The binder, an antibody Fv, covers a patch of charged helical residues, with adjoining strands and loops, on a bacterial DUF6948 domain-containing protein.

Target sequence: MRPVIITTEFRGVFFGYADDTSGDTVILKNARNCIYWSAATGGFLGLAENGPAAGSRIGARVTQIELRKVTSVSEMTKAAVAAWERETTHVG

Starting binder: VH: EVQLQQSGAELVRPGALVKLSCKASGFSITDYLTHWVKQRPEQGLEWIGWIIPVPGYTIYDPRFRGKASITADTSSNTAYLQLSSLTSEDAAVYYCATEIKIDGELQWYWGQGTTLTVSA VL: DIQMTQSPSSLFASLGGKVTITCKASQDIRNRLAWFQHKPGKGPRLLIHYASTLAPGIPSRFSGSGSGRDYSFSISNLEPEDIATYYCLQRKLYSTFGGGTKLEIK

Modelled complex:
Amino acid sequence: MRPVIITTEFRGVFFGYADDTSGDTVILKNARNCIYWSAATGGFLGLAENGPAAGSRIGARVTQIELRKVTSVSEMTKAAVAAWERETTHVG
Amino acid sequence: EVQLQQSGAELVRPGALVKLSCKASGFSITDYLTHWVKQRPEQGLEWIGWIIPVPGYTIYDPRFRGKASITADTSSNTAYLQLSSLTSEDAAVYYCATEIKIDGELQWYWGQGTTLTVSA
Amino acid sequence: DIQMTQSPSSLFASLGGKVTITCKASQDIRNRLAWFQHKPGKGPRLLIHYASTLAPGIPSRFSGSGSGRDYSFSISNLEPEDIATYYCLQRKLYSTFGGGTKLEIK
Repeated sequence: MRPVIITTEFRGVFFGYADDTSGDTVILKNARNCIYWSAATGGFLGLAENGPAAGSRIGARVTQIELRKVTSVSEMTKAAVAAWERETTHVG
Repeated sequence: EVQLQQSGAELVRPGALVKLSCKASGFSITDYLTHWVKQRPEQGLEWIGWIIPVPGYTIYDPRFRGKASITADTSSNTAYLQLSSLTSEDAAVYYCATEIKIDGELQWYWGQGTTLTVSA
Repeated sequence: DIQMTQSPSSLFASLGGKVTITCKASQDIRNRLAWFQHKPGKGPRLLIHYASTLAPGIPSRFSGSGSGRDYSFSISNLEPEDIATYYCLQRKLYSTFGGGTKLEIK
């Protein structure tokens, strides 16, 4: 599995790990959504290039989600993955 | 309570391989970064790498690629550090640590350390 | 690869005084820098993350600043419990500790 940013119709933006991203439906594991990205993040492409900057709000992890009506798949830098995974997870 | 319990001290020969363990209790490691850190006497801290146990994604300091391998077993709630081709420079205390958020507060929890000795 | 140069390696200071520690990165780390306090027999304690954000429960006499490659950490109104070794940690791609600063109070 590799880390990706997935967008969906109606402005869904998700981080997670996927094997097959070739279709309109993607199964994304250990997934989180971007609820709000701060101005310093530099847009949704910045989520893939640099990850969420301070002030961003990232949802809790889900074990797996099937995303439908996928509009884009973005490869991620290692820096972006580190920033996403460093964002605090759900209260345990 | 949150606790990280590391395996006991190891004495190994040069060229050998060792696998250190870090067992978590009070939380599941599945959702959190687990770090490994090296400390030699009179030297500072050296970060080795981290793992997210599912799906097992890892990032390493480039200086530890080929030396260190980080794995996790979610069924035993345990993270592992494997060190290969051991030399005297690998003799150190090794710590595991987890970044977790409990009751809205980000905290780092540390294991007690495992002493690795490499003898000729 | 990212190198972190932390200065000074040791400090002596007076109670109630102020100290400043710096870390310089070999490249822009985009404020992805944390500061830790390490006392013997305990695990390192997170003080500041993202260059300037205080961790929960950390007194405001601790502060961090900087951007790009150049970062500073200060302690004001020094107290006896501040005797420790302090580390920066860059977190851009992977992580790299600075060399540490041992603080002693006379």

All structures and binding effects here come from computation, not measurement. Numbering is sequential along each chain, and residues without a heavy-chain or light-chain label belong to the target. Each variant is compared with the parent sequence, the best design so far.

Problem: What does light-chain Arg91Glu, a charge reversal in CDR-L3, do?

Solution: Computed binding is about the same, and the parent sequence stays. Arginine lies against target Arg86 and makes a backbone hydrogen bond despite their like charges. After the edit, the pose shifts, and both the new glutamate and heavy-chain Glu99 form salt bridges with Arg86. Lost contacts with Ala79 and Thr88 may offset these gains.

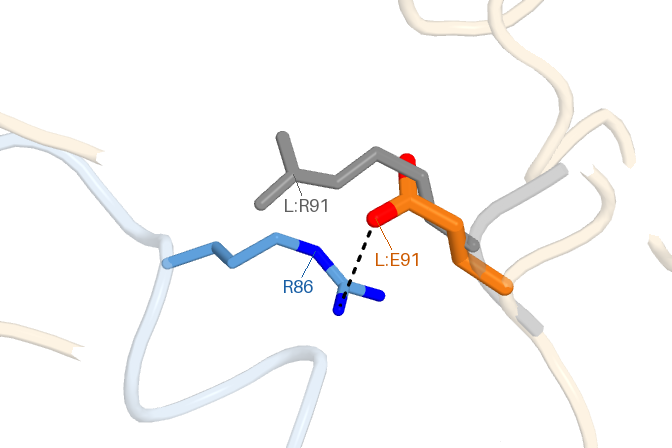
Light-chain Arg91Glu, with the old side chain gray, the new one orange and target Arg86 blue. Dashes in these pictures mark polar contacts in a single prediction; only those that persist from model to model count as bonds in the text.

Problem: How does light-chain Leu93Asp, also in CDR-L3, fare?

Solution: It is predicted to bind better and becomes the parent sequence. Leucine touches target Ala79, whereas aspartate touches Lys78 too. A negative charge near that lysine plausibly helps, although no salt bridge appears.

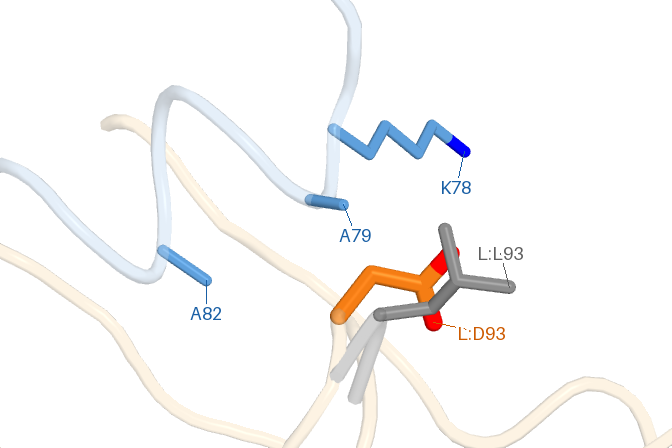
Light-chain Leu93Asp beside target Lys78, Ala79 and Ala82.

Problem: What follows from heavy-chain Ile52Leu with light-chain Arg30Ser and Tyr50Phe?

Solution: Computed binding goes down sharply. The original residues contact target Glu85, Asn50 and Ala54, respectively, but the variant cannot be placed reliably. Phenylalanine lacks the hydroxyl that probably bonds to the Ala54 backbone, though no single edit can be blamed.

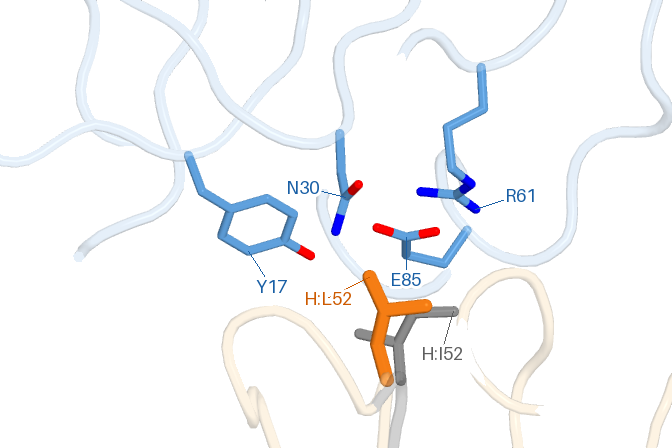
Heavy-chain Ile52Leu among target Tyr17, Asn30, Arg61 and Glu85.

Problem: What is the effect of heavy-chain Pro55Ser in CDR-H2?

Solution: Predicted binding hardly changes, so proline stays. Serine keeps proline's contact with target Tyr17 but loses Met1, suggesting that the Met1 contact contributes little.

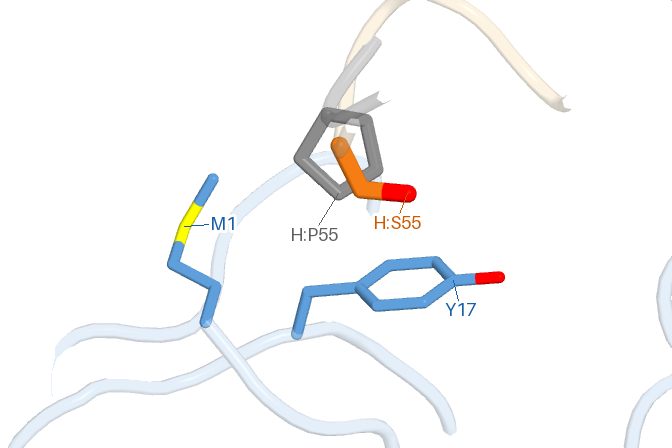
Heavy-chain Pro55Ser beside target Met1 and Tyr17.

Problem: How does light-chain Arg91Tyr compare?

Solution: It is about level by the score and is not kept. Tyrosine removes a positive charge near target Arg86, but in the shifted pose it only grazes Arg86 and Ala79. Reduced repulsion may balance the lost packing and backbone hydrogen bond.

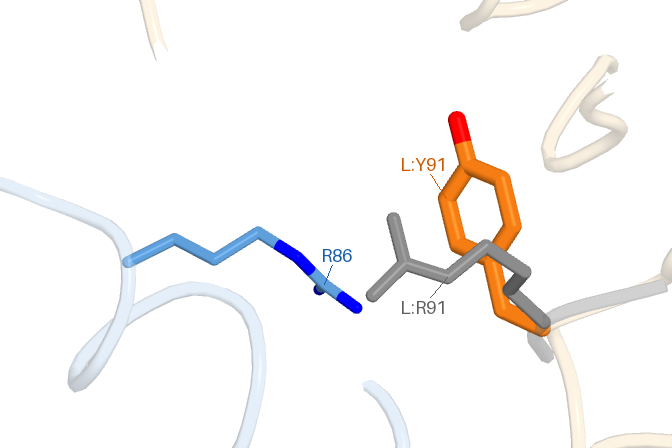
Light-chain Arg91Tyr near target Arg86, with the old binder laid onto the new pose.

Problem: What happens with heavy-chain Asp31Asn and Pro55Ser plus light-chain Arg32His?

Solution: This variant is predicted to bind worse. In CDR-H1, asparagine still touches target Arg61 but loses a backbone hydrogen bond. In CDR-L1, histidine gives up arginine's hydrogen bond to the Pro52 backbone. Serine again loses Met1 but was neutral alone, which points toward the other edits or the combination.

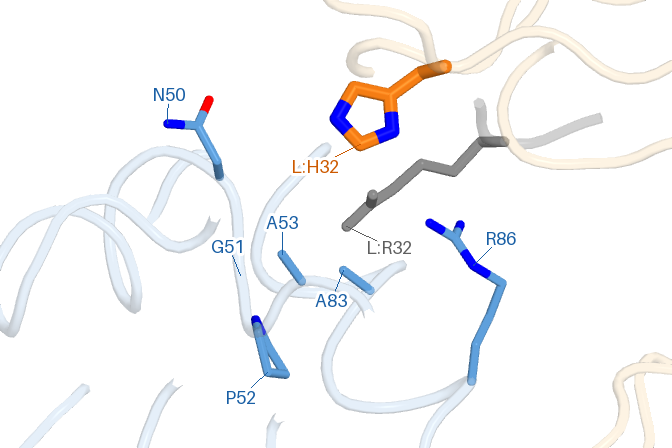
Light-chain Arg32His near target Asn50, Pro52 and Arg86.

Problem: What do heavy-chain Lys101His and light-chain Arg30Tyr and Asp93His do together?

Solution: They are predicted to diminish binding greatly. The CDR-H3 histidine trades a hydrogen bond to the target Thr89 backbone for one to Thr88. The tyrosine loses Asn50, and the CDR-L3 histidine loses Lys78. Removing three charges may matter on this polar surface, but the effects cannot be separated.

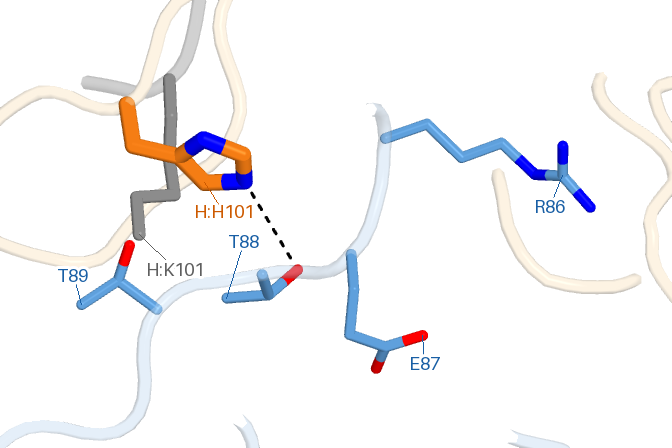
Heavy-chain Lys101His beside target Arg86, Glu87, Thr88 and Thr89.

Problem: How does heavy-chain Ile52Pro fare with light-chain Arg30Gln and Asp93Tyr?

Solution: The variant is inferior by the score. Proline still meets target Glu85, glutamine hydrogen-bonds to Asn50, and tyrosine rests against Lys78 and Ala79. However, the pose shifts and heavy-chain Val54 loses its backbone hydrogen bond to Asn30. That rearrangement, or the missing negative charge near Lys78, may be responsible.

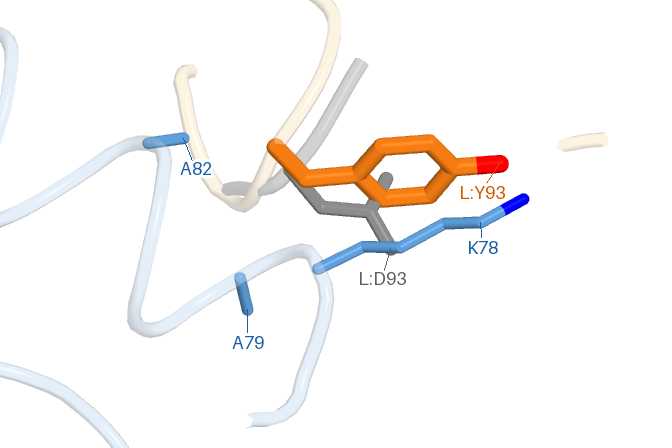
Light-chain Asp93Tyr beside target Lys78, Ala79 and Ala82.

Problem: What comes of heavy-chain Leu33Tyr and Ile59Val with light-chain Arg91Tyr?

Solution: Computed binding goes far down. In the parent sequence these positions touch target Glu85, Lys78 and Arg86, respectively. Two added rings might crowd the helix, but without a dependable pose, contacts cannot settle the cause.

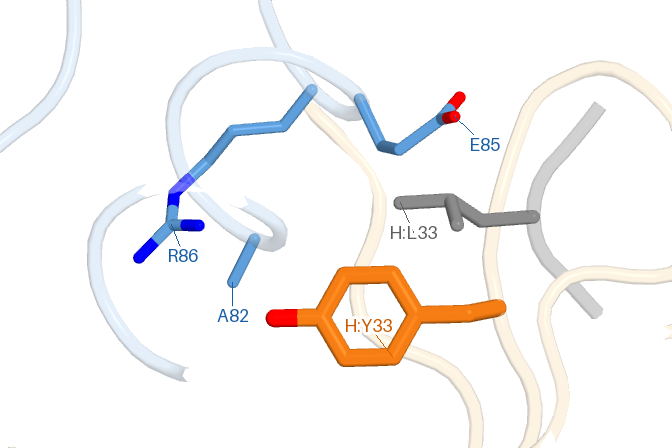
Heavy-chain Leu33Tyr near target Ala82, Glu85 and Arg86.

Problem: What does heavy-chain Ile52Leu do alone?

Solution: It is predicted to diminish binding. This CDR-H2 side chain now touches target Tyr17 instead of Glu85, while packing against Arg61 and Thr88 is lost elsewhere. Leucine and isoleucine are equal in size, so the position of the branch probably matters.

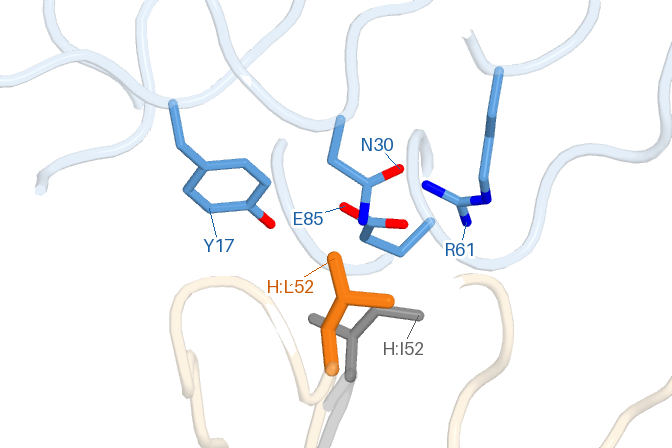
Heavy-chain Ile52Leu among target Tyr17, Asn30, Arg61 and Glu85.

Problem: How does heavy-chain Pro55Ser combine with light-chain Arg91Glu and Tyr94Lys?

Solution: The variant is predicted to bind much worse. No reliable pose emerges, and the replaced tyrosine has no steady target contact to explain the drop. The first two edits were each neutral alone, so the lysine or the combination may be at fault.

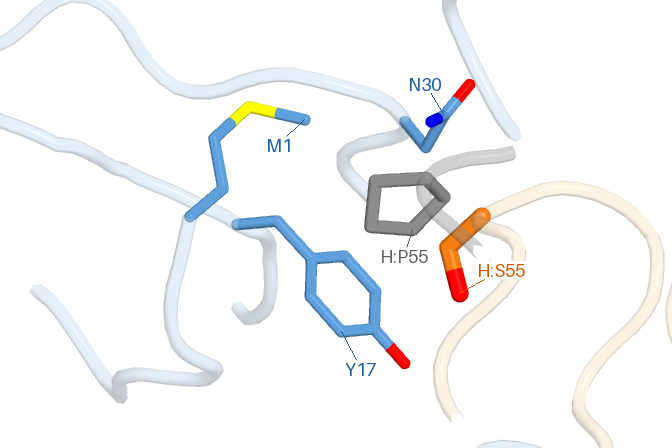
Heavy-chain Pro55Ser beside target Met1, Tyr17 and Asn30.

Problem: What about heavy-chain Trp50Tyr and Tyr57Arg with light-chain Arg32His?

Solution: This set is far inferior by the score. The original tryptophan covers target Ala82 and Glu85, the tyrosine covers Pro3, Tyr17 and Val81, and the arginine bonds to the Pro52 backbone. Shrinking one ring and replacing another with a charge could spoil packing, though the new pose is too uncertain to tell.

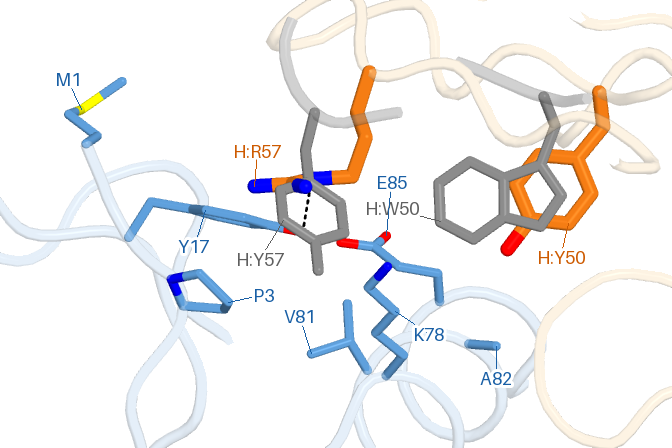
Heavy-chain Tyr57Arg and Trp50Tyr near target Pro3, Tyr17, Val81, Ala82 and Glu85.

Problem: What is the effect of heavy-chain Glu99Tyr in CDR-H3?

Solution: Computed binding goes down steeply. Glutamate only brushes target Arg86, yet its replacement leaves no trustworthy pose. The site may need a negative charge, lack room for a ring, or both.

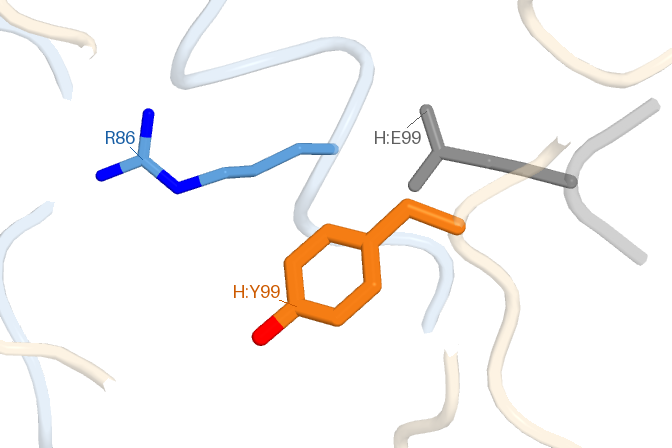
Heavy-chain Glu99Tyr near target Arg86.

Problem: How does heavy-chain Tyr57Gln in CDR-H2 fare?

Solution: It is predicted to bind worse. Tyrosine lies against target Pro3, Tyr17 and Val81, whereas glutamine scarcely reaches the last two. The nearby backbone hydrogen bond to Asn30 also disappears. A broad ring seems to suit this largely nonpolar patch better than a flexible amide.

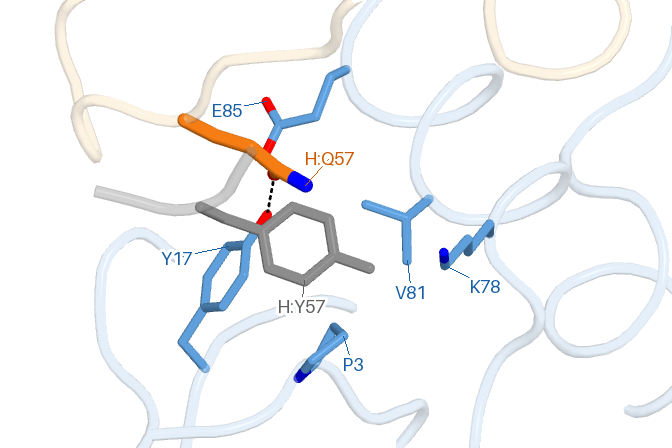
Heavy-chain Tyr57Gln beside target Pro3, Tyr17 and Val81.

Problem: What happens with heavy-chain Ile52Lys and Glu99Asp plus light-chain Arg91Glu?

Solution: Together they are predicted to boost binding greatly, and this variant becomes the parent sequence. Lysine keeps the packing against target Glu85 and adds a salt bridge to it and a hydrogen bond to Asn30, despite the positive Arg61 nearby. Aspartate turns a glancing contact with Arg86 into a salt bridge. Light-chain Glu91 hardly touches Arg86 but removes a like charge beside it.

As the pose shifts, heavy-chain Lys101 gains a backbone hydrogen bond with Arg86, heavy-chain Val54 loses its bond to Asn30, and heavy-chain Trp50 moves onto Val81. Better charge matching is a likely explanation, but the credit belongs to the set.

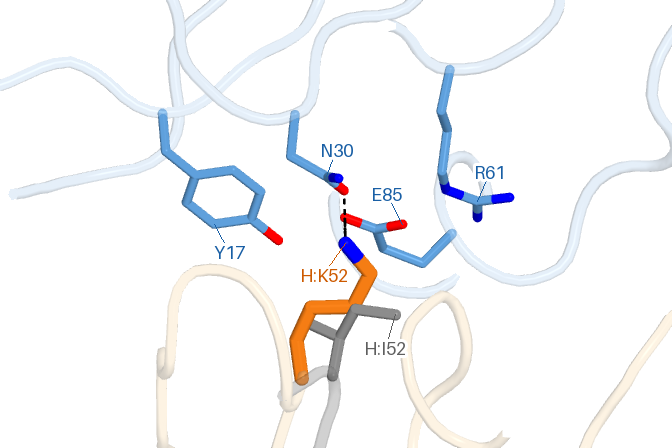
Heavy-chain Ile52Lys among target Tyr17, Asn30, Arg61 and Glu85.

Problem: What follows from heavy-chain Gly104Pro with light-chain Asp93Ala and Tyr94Glu?

Solution: Computed binding goes down. Glutamate keeps tyrosine's contact with target Lys78 and adds a salt bridge, while proline and alanine lose faint contacts with Thr88 and Lys78, respectively. These contacts do not explain the decline, though proline might strain CDR-H3.

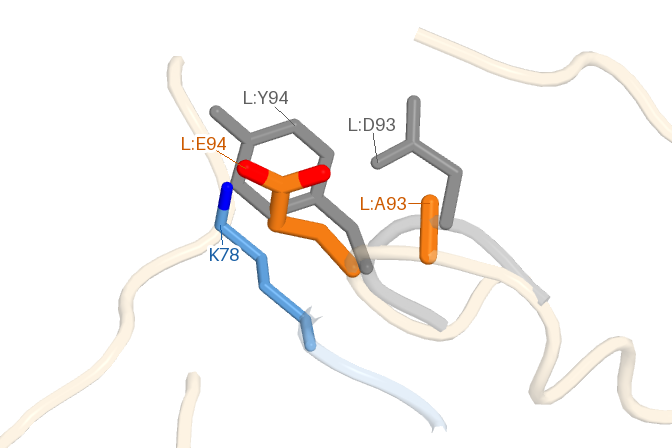
Light-chain Tyr94Glu and Asp93Ala beside target Lys78.

Problem: How do heavy-chain Lys52Leu and Pro55Ile fare with light-chain Arg32Ile?

Solution: They are predicted to diminish binding. Leucine touches target Tyr17 and Glu85 but forfeits lysine's salt bridge and hydrogen bond. The heavy-chain isoleucine adds contact with Asn30, while the light-chain isoleucine loses arginine's hydrogen bond to Asn50. Extra nonpolar contact apparently fails to replace the polar bonds.

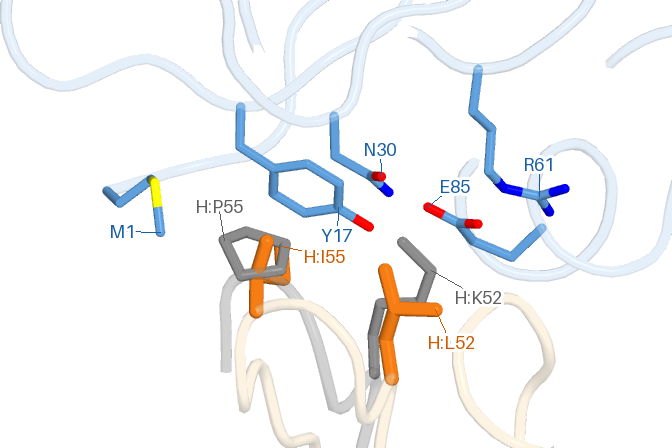
Heavy-chain Lys52Leu and Pro55Ile near target Met1, Tyr17, Asn30, Arg61 and Glu85.

The best design overall carries heavy-chain Ile52Lys and Glu99Asp with light-chain Arg91Glu and Leu93Asp. It is predicted to bind far better than the start, with moderate confidence in its modelled interface.

Final binder: VH: EVQLQQSGAELVRPGALVKLSCKASGFSITDYLTHWVKQRPEQGLEWIGWIKPVPGYTIYDPRFRGKASITADTSSNTAYLQLSSLTSEDAAVYYCATDIKIDGELQWYWGQGTTLTVSA VL: DIQMTQSPSSLFASLGGKVTITCKASQDIRNRLAWFQHKPGKGPRLLIHYASTLAPGIPSRFSGSGSGRDYSFSISNLEPEDIATYYCLQEKDYSTFGGGTKLEIK

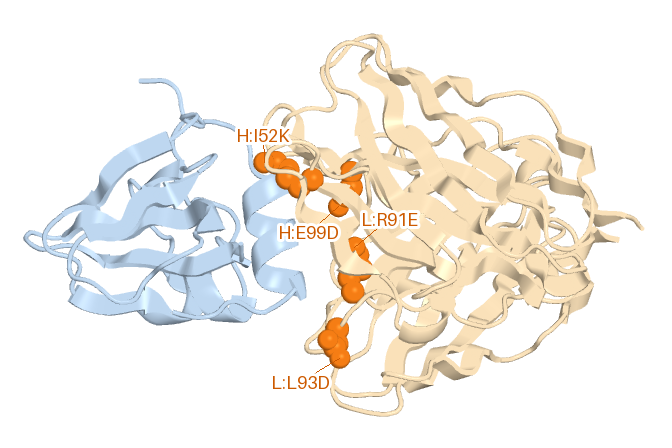
The final complex, with the target pale blue, the binder pale orange and side chains that differ from the start as orange spheres.

The predictions favor matching this target's charges: lysine at heavy-chain 52 for Glu85 and Asn30, together with aspartate at heavy-chain 99 and glutamate at light-chain 91 around Arg86, plus aspartate at light-chain 93 near Lys78. In the final model, heavy-chain Lys101 also pairs with Glu87 and light-chain Arg30 with Glu49, while hydrogen bonds join light-chain Arg32 to Asn50 and heavy-chain Asp31 to Arg61.

Beside this polar network, the predictions favor an aromatic ring at heavy-chain 57, over Pro3 and Tyr17. They disfavor glutamine there, leucine at heavy-chain 52 and especially tyrosine at heavy-chain 99. A new salt bridge does not always raise computed binding, so each must be weighed against what changes around it.